Client: A tyrosine in a loop stands out at this site on a Pseudomonas type II toxin-antitoxin mRNA interferase toxin of the RelE/StbE family.

The target sequence is: MFKIQTTEQFRADFRLQLSRGPDLAAFKDVVRHLEKQLPLPPRHCDGQLVGAPGRWCCLVSYDWWLIYQCDIRAGAITLEQTGPHSYLFE

The starting antibody Fv is: VH: QVQLVQSGAEVKKPGASVKVSCKGSGYTFTDYYIHWVRQAPGQRLEWIGEINPKVGEGKYNQKFKGRVTLTVDISASTAYMELSSLRSEDTAVYYCARIGEEDLGLIWGQGTLVTVSS VL: DVVMTQSPLSLPVTPGEPASISCRSSQSLKEYLGIMLLNWYLQKPGQSPQLLIYGASKRASGVPDRFSGSGSGTDFTLKISRVEAEDVGVYYCMQWWESPRTFGQGTKVEIK

Here is the predicted structure of the unmutated complex.
Amino acid sequence: MFKIQTTEQFRADFRLQLSRGPDLAAFKDVVRHLEKQLPLPPRHCDGQLVGAPGRWCCLVSYDWWLIYQCDIRAGAITLEQTGPHSYLFE
Amino acid sequence: QVQLVQSGAEVKKPGASVKVSCKGSGYTFTDYYIHWVRQAPGQRLEWIGEINPKVGEGKYNQKFKGRVTLTVDISASTAYMELSSLRSEDTAVYYCARIGEEDLGLIWGQGTLVTVSS
Amino acid sequence: DVVMTQSPLSLPVTPGEPASISCRSSQSLKEYLGIMLLNWYLQKPGQSPQLLIYGASKRASGVPDRFSGSGSGTDFTLKISRVEAEDVGVYYCMQWWESPRTFGQGTKVEIK
């Protein structure tokens, strides 16, 4: 199983996102897939970021995105940023 | 300041429905889920469900067997909880709530007493 | 569902004495990505519940330092070092680890 790491930015983002009251079930399921190196179901719209090998963006649930880095050689997933589309990309 | 103001007390007969309102102010209403919690006399607090005001999509505690419908009116910054097929055991204080940003604790409305009696 | 079990359910105390309330979960509640998802609330008579402790151990704003929380895994404790008359009410633990969100039964603290 891959180890899950977080950045300081992710932890701040995640706390802010939790304050909005979303159900954690979808997020936990995404993380479980990443730990087990399982493909995310199509509903999560997983995609590699342009020009950034090993960095991905997926939809956790409505207007909740996750940016993460996958380092296959290190066997690690690093959660980098999360939140609404406007918070992350605007 | 963040404030949730609920509609007044209701008295209903078994088999009727009730709709409780929760008006949010002091924040951007569509940015935060509204949760609903009830407390029957002498009983524990019980989470009913939550709604995302941006989409109008609710998630429910399965315990309520589809008797609850959560809705919002964005233009009025108001959330609603409708409970149908009322029974005497539905007599309770019903609260709406929002999550606080720093402490992740609930910010509660004042509560709405719903009494179901024949 | 994660079941939260409090003990005692009734706690008569003499003012100035300590009090301790236990909350046990049916599943281990670990820090999830650095965040502990367990809170304590006090519901004073005739009022809505108010946040007392968050993250299992952190006092909410304005909460006196006689209140403290501790614990991890399945076992959590709220302590009041010296009970005062204003501390009467029902104390609840609450978990956000799983959906549905669940509360303990409550512990009624009253002056004897």

Consultant: That is the target's Tyr62. Antibody residues carry the label heavy or light, and unlabelled ones are the target's. Numbering is sequential along each chain. Nothing here is measured; all structures and binding effects are computed predictions.

Client: Heavy Gly100 grazes the target's Ser19, and light Arg101 grazes Gly21 and Pro22. Is heavy p.Gly100Ser with light p.Arg101Met tolerated without loss of affinity?

Consultant: Yes, predicted affinity even improves, and this becomes the parent sequence for further replacements. The serine still grazes Ser19 and the methionine makes no lasting contact, so contacts don't explain the gain.

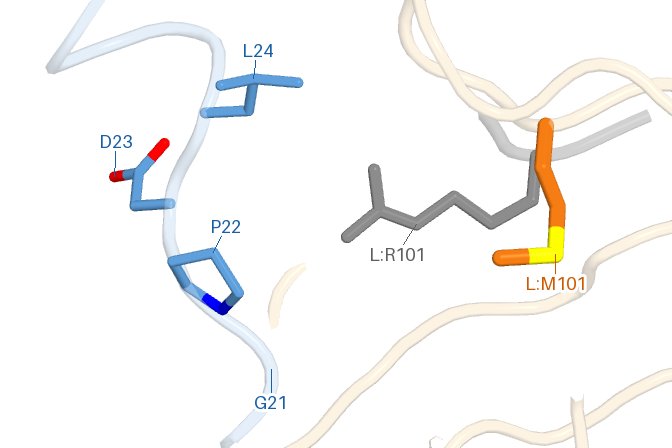
Light p.Arg101Met, old side chain gray and new orange, with target Gly21 to Leu24 in blue. Each close-up shows one of several predicted models, with close polar atoms joined by dashes; the description keeps to bonds found in a majority of the models.

Client: Heavy Tyr32 rests on Ser19 and Arg20, and light Tyr32 on Phe14, Phe27 and Lys28. Heavy Asp103 skims Arg15, and light Leu37 skims Leu24. Tighter or looser after heavy p.Tyr32Leu/p.Asp103Lys with light p.Tyr32His/p.Leu37Tyr?

Consultant: Far looser, by prediction. No reliable pose emerges. Losing the light tyrosine's cover over two phenylalanines may contribute.

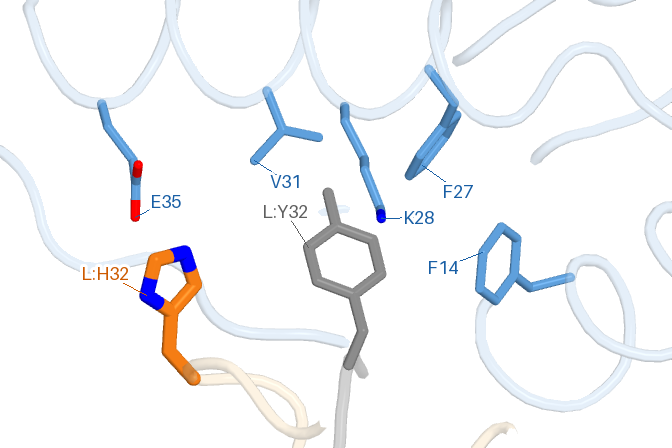
Light p.Tyr32His, overlaid on the earlier pose, near target Phe14, Phe27 and Lys28.

Client: Heavy Tyr33 lies against Gly21 and Pro22 and shares a backbone hydrogen bond with Arg20. Heavy Val55 meets Tyr62, heavy Lys59 salt-bridges Asp23, and heavy Asp103 skims Arg15. Say what heavy p.Tyr33Gln/p.Val55Trp/p.Lys59Arg/p.Asp103Gln does to the interaction.

Consultant: It greatly loosens the modelled interaction. Heavy Gln33 reaches Arg20 and Gly21 but not Pro22, and the arginine trades the salt bridge for a bond to Pro22's backbone. The tryptophan keeps Tyr62, while heavy CDR-H3 loses contacts with Arg15 and Ser19. These losses probably add up.

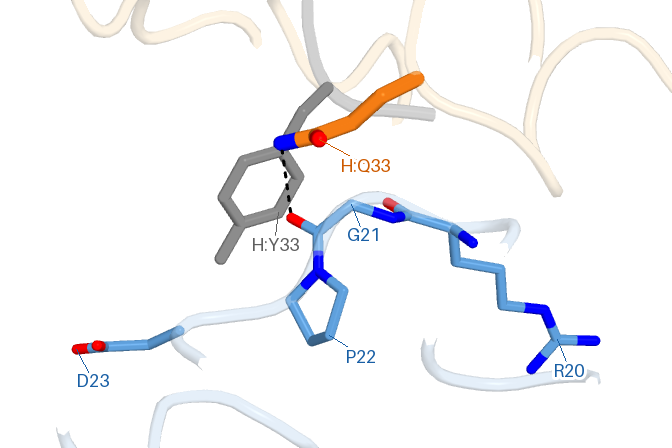
Heavy p.Tyr33Gln beside target Arg20 to Asp23.

Client: Heavy Ile99 touches Ser19, and heavy Leu104 lies across Arg15, Leu18 and Ser19. Weaker or stronger with heavy p.Ile99Leu/p.Leu104Ala?

Consultant: Much weaker in the prediction, with no dependable pose. Alanine is probably too short to cover that helix, though the other replacement may matter too.

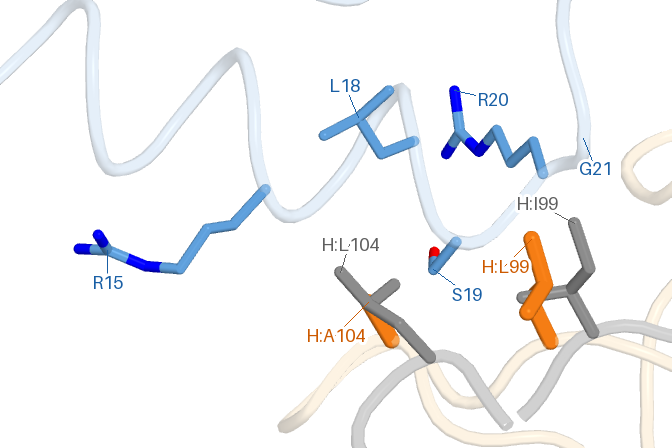
Heavy p.Ile99Leu/p.Leu104Ala with target Arg15, Leu18 and Ser19.

Client: Heavy Asp31 brushes Arg20, and heavy Glu102's backbone bonds to Arg15. Is heavy p.Asp31Val/p.Val55Leu/p.Ile99Trp/p.Glu102Asp, which also changes residues on Tyr62 and Ser19, tolerated?

Consultant: No, predicted affinity drops. All four keep their partners, and the tryptophan adds Gly21, but the light chain loses contacts including its Lys28 salt bridge. The added bulk may shift the whole Fv.

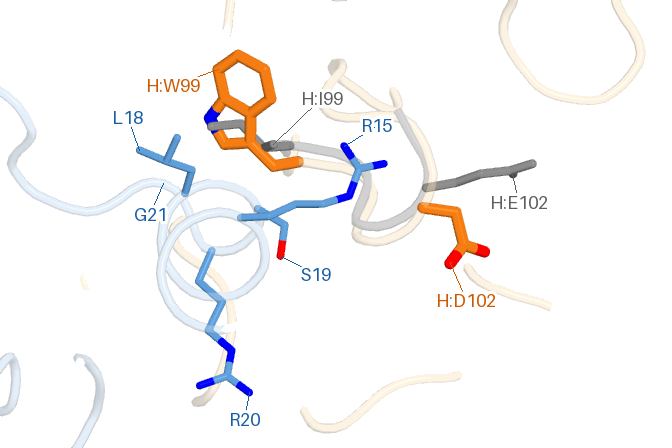
Heavy p.Ile99Trp/p.Glu102Asp with target Arg15, Ser19 and Gly21.

Client: Heavy Tyr33 holds Arg20 to Pro22, heavy Asn52 grazes Tyr62, heavy Leu104 covers the helix, and light Glu98 salt-bridges Lys28. Tighter or looser after heavy p.Tyr33Phe/p.Asn52Pro/p.Leu104Asp with light p.Glu98Thr?

Consultant: Far looser, as computed, and the pose is uncertain. Burying a charge in place of leucine, or constraining a loop with proline, could be costly.

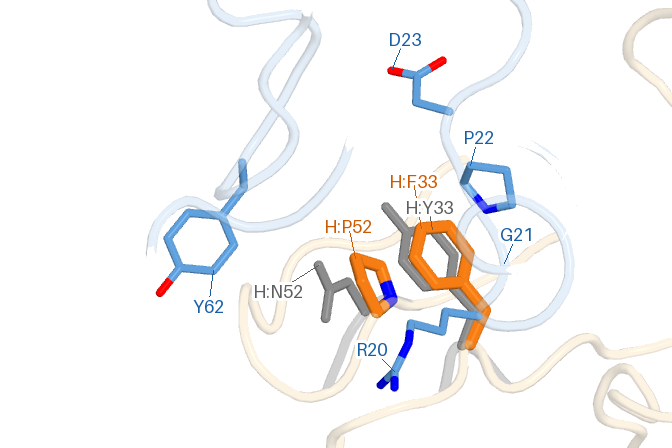
Heavy p.Tyr33Phe/p.Asn52Pro, overlaid on the earlier pose, near target Arg20, Pro22 and Tyr62.

Client: Heavy Tyr32 spans Ser19 and Arg20, and light Leu37 skims Leu24. What does heavy p.Tyr32Thr with light p.Leu37Val do to the interaction?

Consultant: It loosens the predicted interaction. Threonine keeps only Arg20 and valine has no stable contact, suggesting both lack reach.

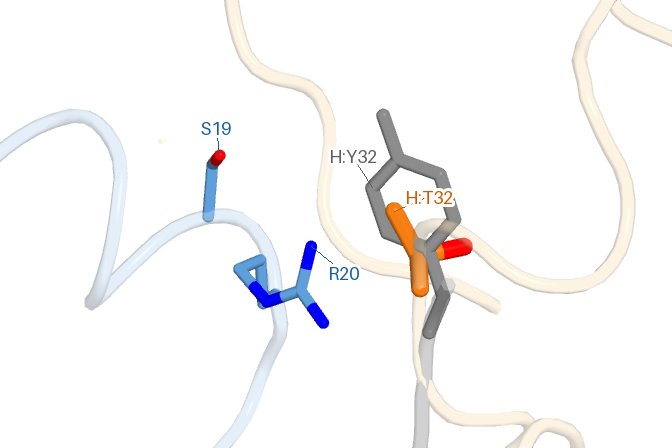
Heavy p.Tyr32Thr beside target Ser19 and Arg20.

Client: Heavy Lys54 leans on Tyr62, and light Tyr54, in the framework, brushes Arg15. Weaker or stronger with heavy p.Lys54Arg and light p.Tyr54Lys?

Consultant: Weaker, by prediction. The arginine keeps Tyr62 but sits near Arg20, where like charges may repel. The new lysine makes no lasting contact.

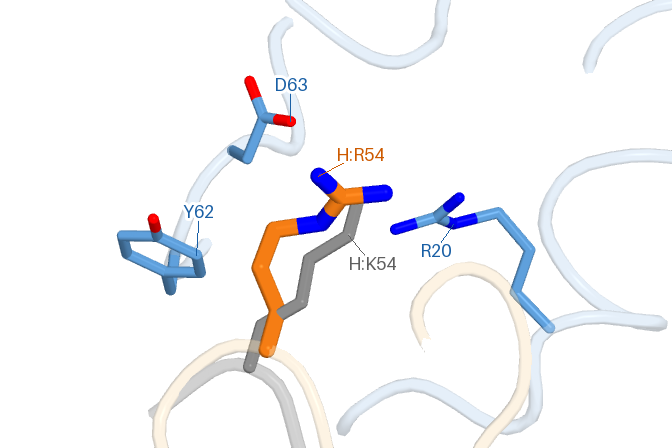
Heavy p.Lys54Arg with target Arg20, Tyr62 and Asp63.

Client: Heavy Val55 meets Tyr62, while light Met101 has no regular partner. Is heavy p.Val55Ile with light p.Met101Trp tolerated?

Consultant: Yes, and computed affinity rises, making this the parent sequence. Isoleucine may cover Tyr62 more fully. However, the tryptophan stays off the target and light-chain contacts with Leu24 and Lys28 lapse, so the cause is unclear.

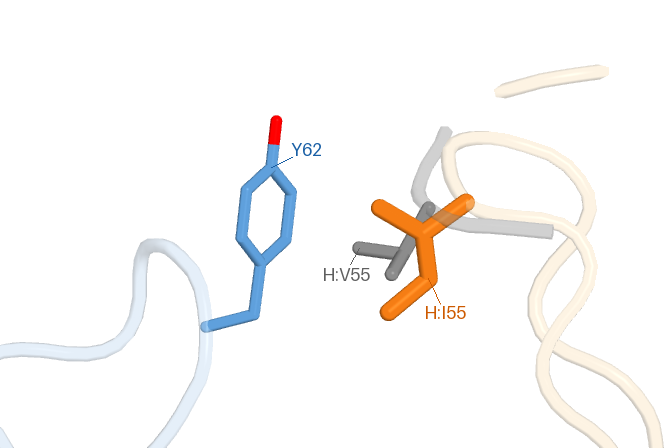
Heavy p.Val55Ile beside target Tyr62.

Client: Heavy Tyr32 still spans Ser19 and Arg20. Heavy Asn52 grazes Tyr62, heavy Ile55 rests on it, and heavy Gly58 has no lasting contact. Tighter or looser after heavy p.Tyr32His/p.Asn52Glu/p.Ile55Val/p.Gly58Ala?

Consultant: Tighter in the model, and all four carry forward. Histidine hydrogen-bonds to Ser19's backbone, glutamate and valine lie against Tyr62, and alanine stays clear. Heavy His35 and heavy Glu50 gain bonds to the backbones of Gly21 and Asp23 respectively. That network plausibly drives the gain.

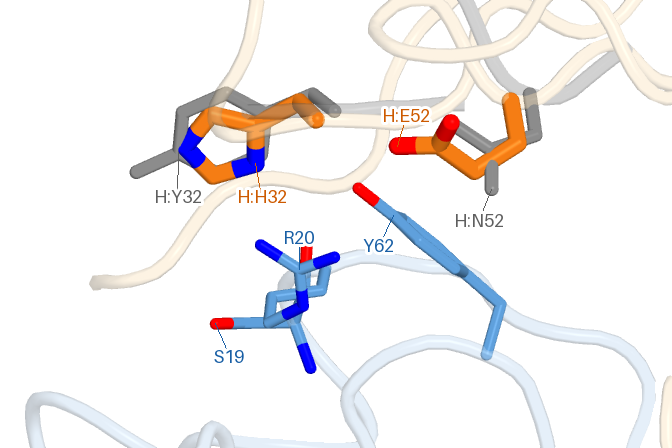
Heavy p.Tyr32His/p.Asn52Glu with target Ser19, Arg20 and Tyr62.

Client: Light Leu37 skims Leu18 and Leu24, and light Glu98 again bridges to Lys28. Say what light p.Leu37His/p.Glu98Asp does.

Consultant: It loosens predicted binding. Both positions keep their contacts, which leaves the loss unexplained; histidine may be too polar beside two leucines.

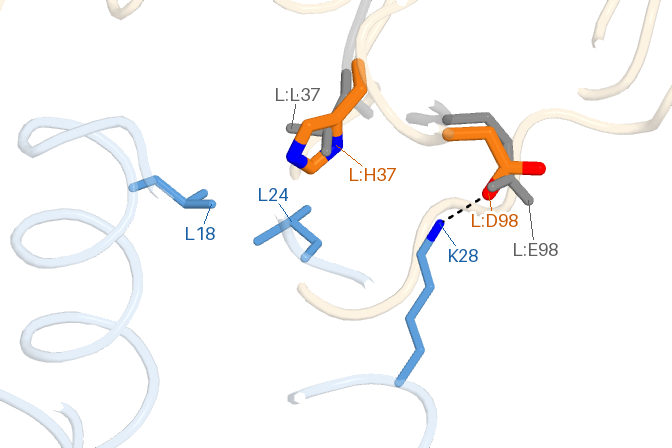
Light p.Leu37His/p.Glu98Asp with target Leu18, Leu24 and Lys28.

Client: Heavy His32 bonds to Ser19, and heavy Glu52 meets Tyr62. Weaker or stronger with the reversion heavy p.His32Tyr/p.Glu52Asn?

Consultant: Weaker, as modelled. Tyrosine returns to Ser19 and Arg20, asparagine hardly reaches Tyr62, and the bonds to Gly21 and Asp23 vanish, although heavy Asp31 gains a salt bridge to Arg20. One or both of the removed residues evidently support the network.

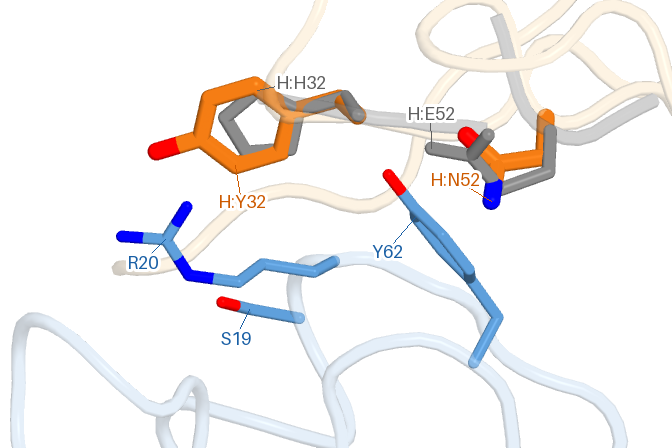
Heavy p.His32Tyr/p.Glu52Asn with target Ser19, Arg20 and Tyr62.

Client: Heavy Glu101 touches Ser19, heavy Leu104 covers the helix, light Leu37 skims Leu18 and Leu24, and light Tyr54 brushes Arg15. Is heavy p.Glu101Thr/p.Leu104Gln with light p.Leu37Tyr/p.Tyr54Leu tolerated?

Consultant: No, expected affinity falls sharply. The new tyrosine presses on both target leucines, but glutamine holds only Arg15, threonine merely grazes the helix, and light Leu54 loses touch. Uncovering Ser19 and losing heavy-chain packing on Leu18 and Asp23 may be responsible.

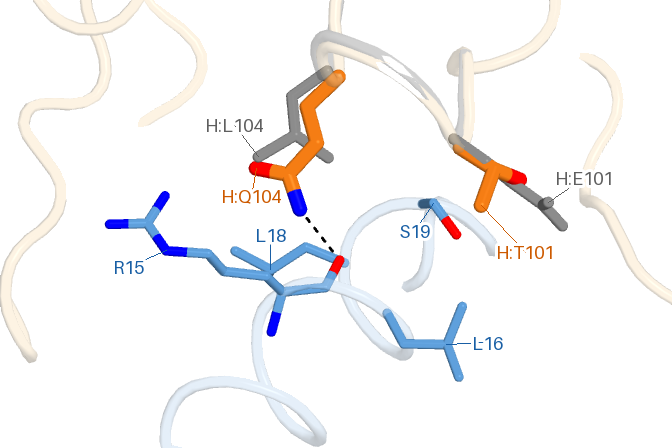
Heavy p.Glu101Thr/p.Leu104Gln with target Arg15, Leu16, Leu18 and Ser19.

Client: Heavy His32 bonds to Ser19, which heavy Ser100 grazes. Tighter or looser after heavy p.His32Gly/p.Ser100Asp?

Consultant: Looser, by prediction. Glycine only brushes Arg20, aspartate finds no partner, and heavy Glu52 leaves Tyr62. The missing histidine bond is a likely contributor.

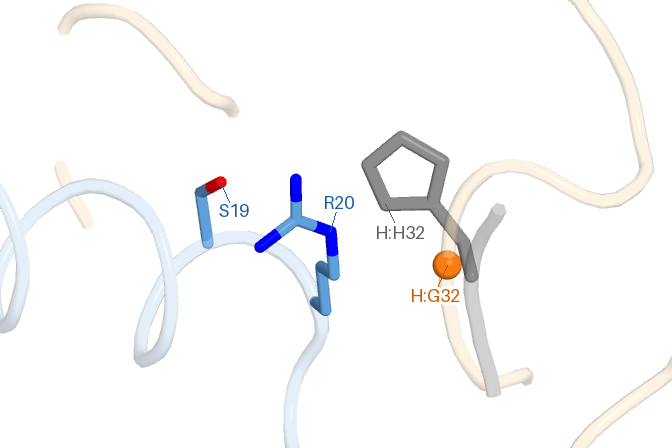
Heavy p.His32Gly beside target Ser19 and Arg20.

Client: Heavy Asp31's backbone bonds to Arg20, and heavy Lys54 salt-bridges Asp63 while lying near Arg20. Heavy Val55 meets Tyr62, and light Ile35 touches Phe14 and Leu18. Say what heavy p.Asp31Glu/p.Lys54Glu/p.Val55Ile with light p.Ile35Val does.

Consultant: It tightens the predicted interaction and becomes the parent sequence. Heavy Glu31 keeps the backbone bond, heavy Ile55 keeps Tyr62, and light Val35 retains only Leu18. Heavy Glu54 lies against Tyr62 and hydrogen-bonds to it. That bond, plus less positive charge near Arg20, may outweigh repulsion from Asp63.

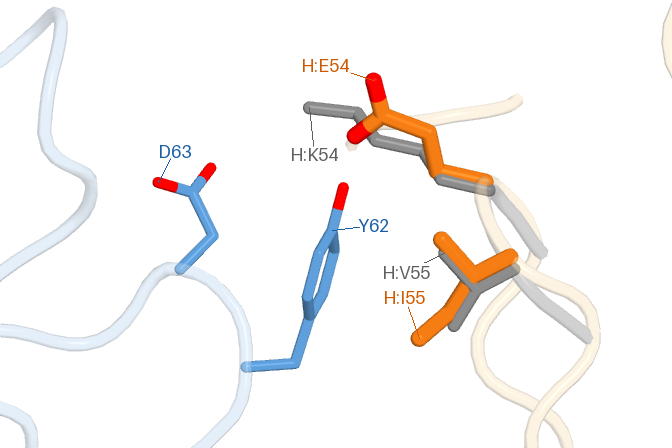
Heavy p.Lys54Glu/p.Val55Ile beside target Tyr62 and Asp63.

Client: Which variant is best overall?

Consultant: That one, predicted to bind far better than the start, with a confidently modelled interface. It carries heavy p.Asp31Glu/p.Tyr32His/p.Asn52Glu/p.Lys54Glu/p.Val55Ile/p.Gly58Ala/p.Gly100Ser and light p.Ile35Val/p.Arg101Trp.

Its sequence is: VH: QVQLVQSGAEVKKPGASVKVSCKGSGYTFTEHYIHWVRQAPGQRLEWIGEIEPEIGEAKYNQKFKGRVTLTVDISASTAYMELSSLRSEDTAVYYCARISEEDLGLIWGQGTLVTVSS VL: DVVMTQSPLSLPVTPGEPASISCRSSQSLKEYLGVMLLNWYLQKPGQSPQLLIYGASKRASGVPDRFSGSGSGTDFTLKISRVEAEDVGVYYCMQWWESPWTFGQGTKVEIK

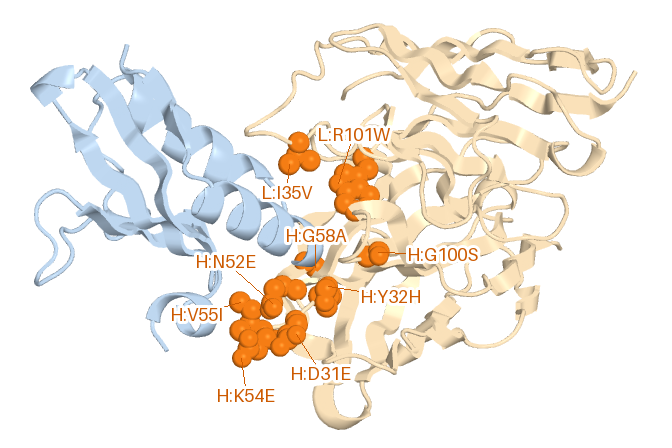
The final complex, target pale blue and binder pale orange, with side chains that differ from the start as orange spheres.

Client: What does this target want from a binder?

Consultant: The predictions favor hydrogen bonds to its backbone from Ser19 to Asp23, supplied by heavy His32, Tyr33, His35 and Glu50, with heavy Lys59 pairing with Asp23. Around Tyr62 they favor glutamates at heavy 52 and 54 and isoleucine or valine at heavy 55. The helices suit nonpolar cover: heavy Ile99 and Leu104 around the target's Ser19, and light Tyr32 and Leu33 over its Phe14 and Phe27.

Replacements always come in groups, so individual roles are inferred. Still, the predictions argue against small or polar residues at heavy 104, arginine at heavy 54, glycine, threonine or leucine at heavy 32, and disturbing heavy Tyr33 or light Leu37.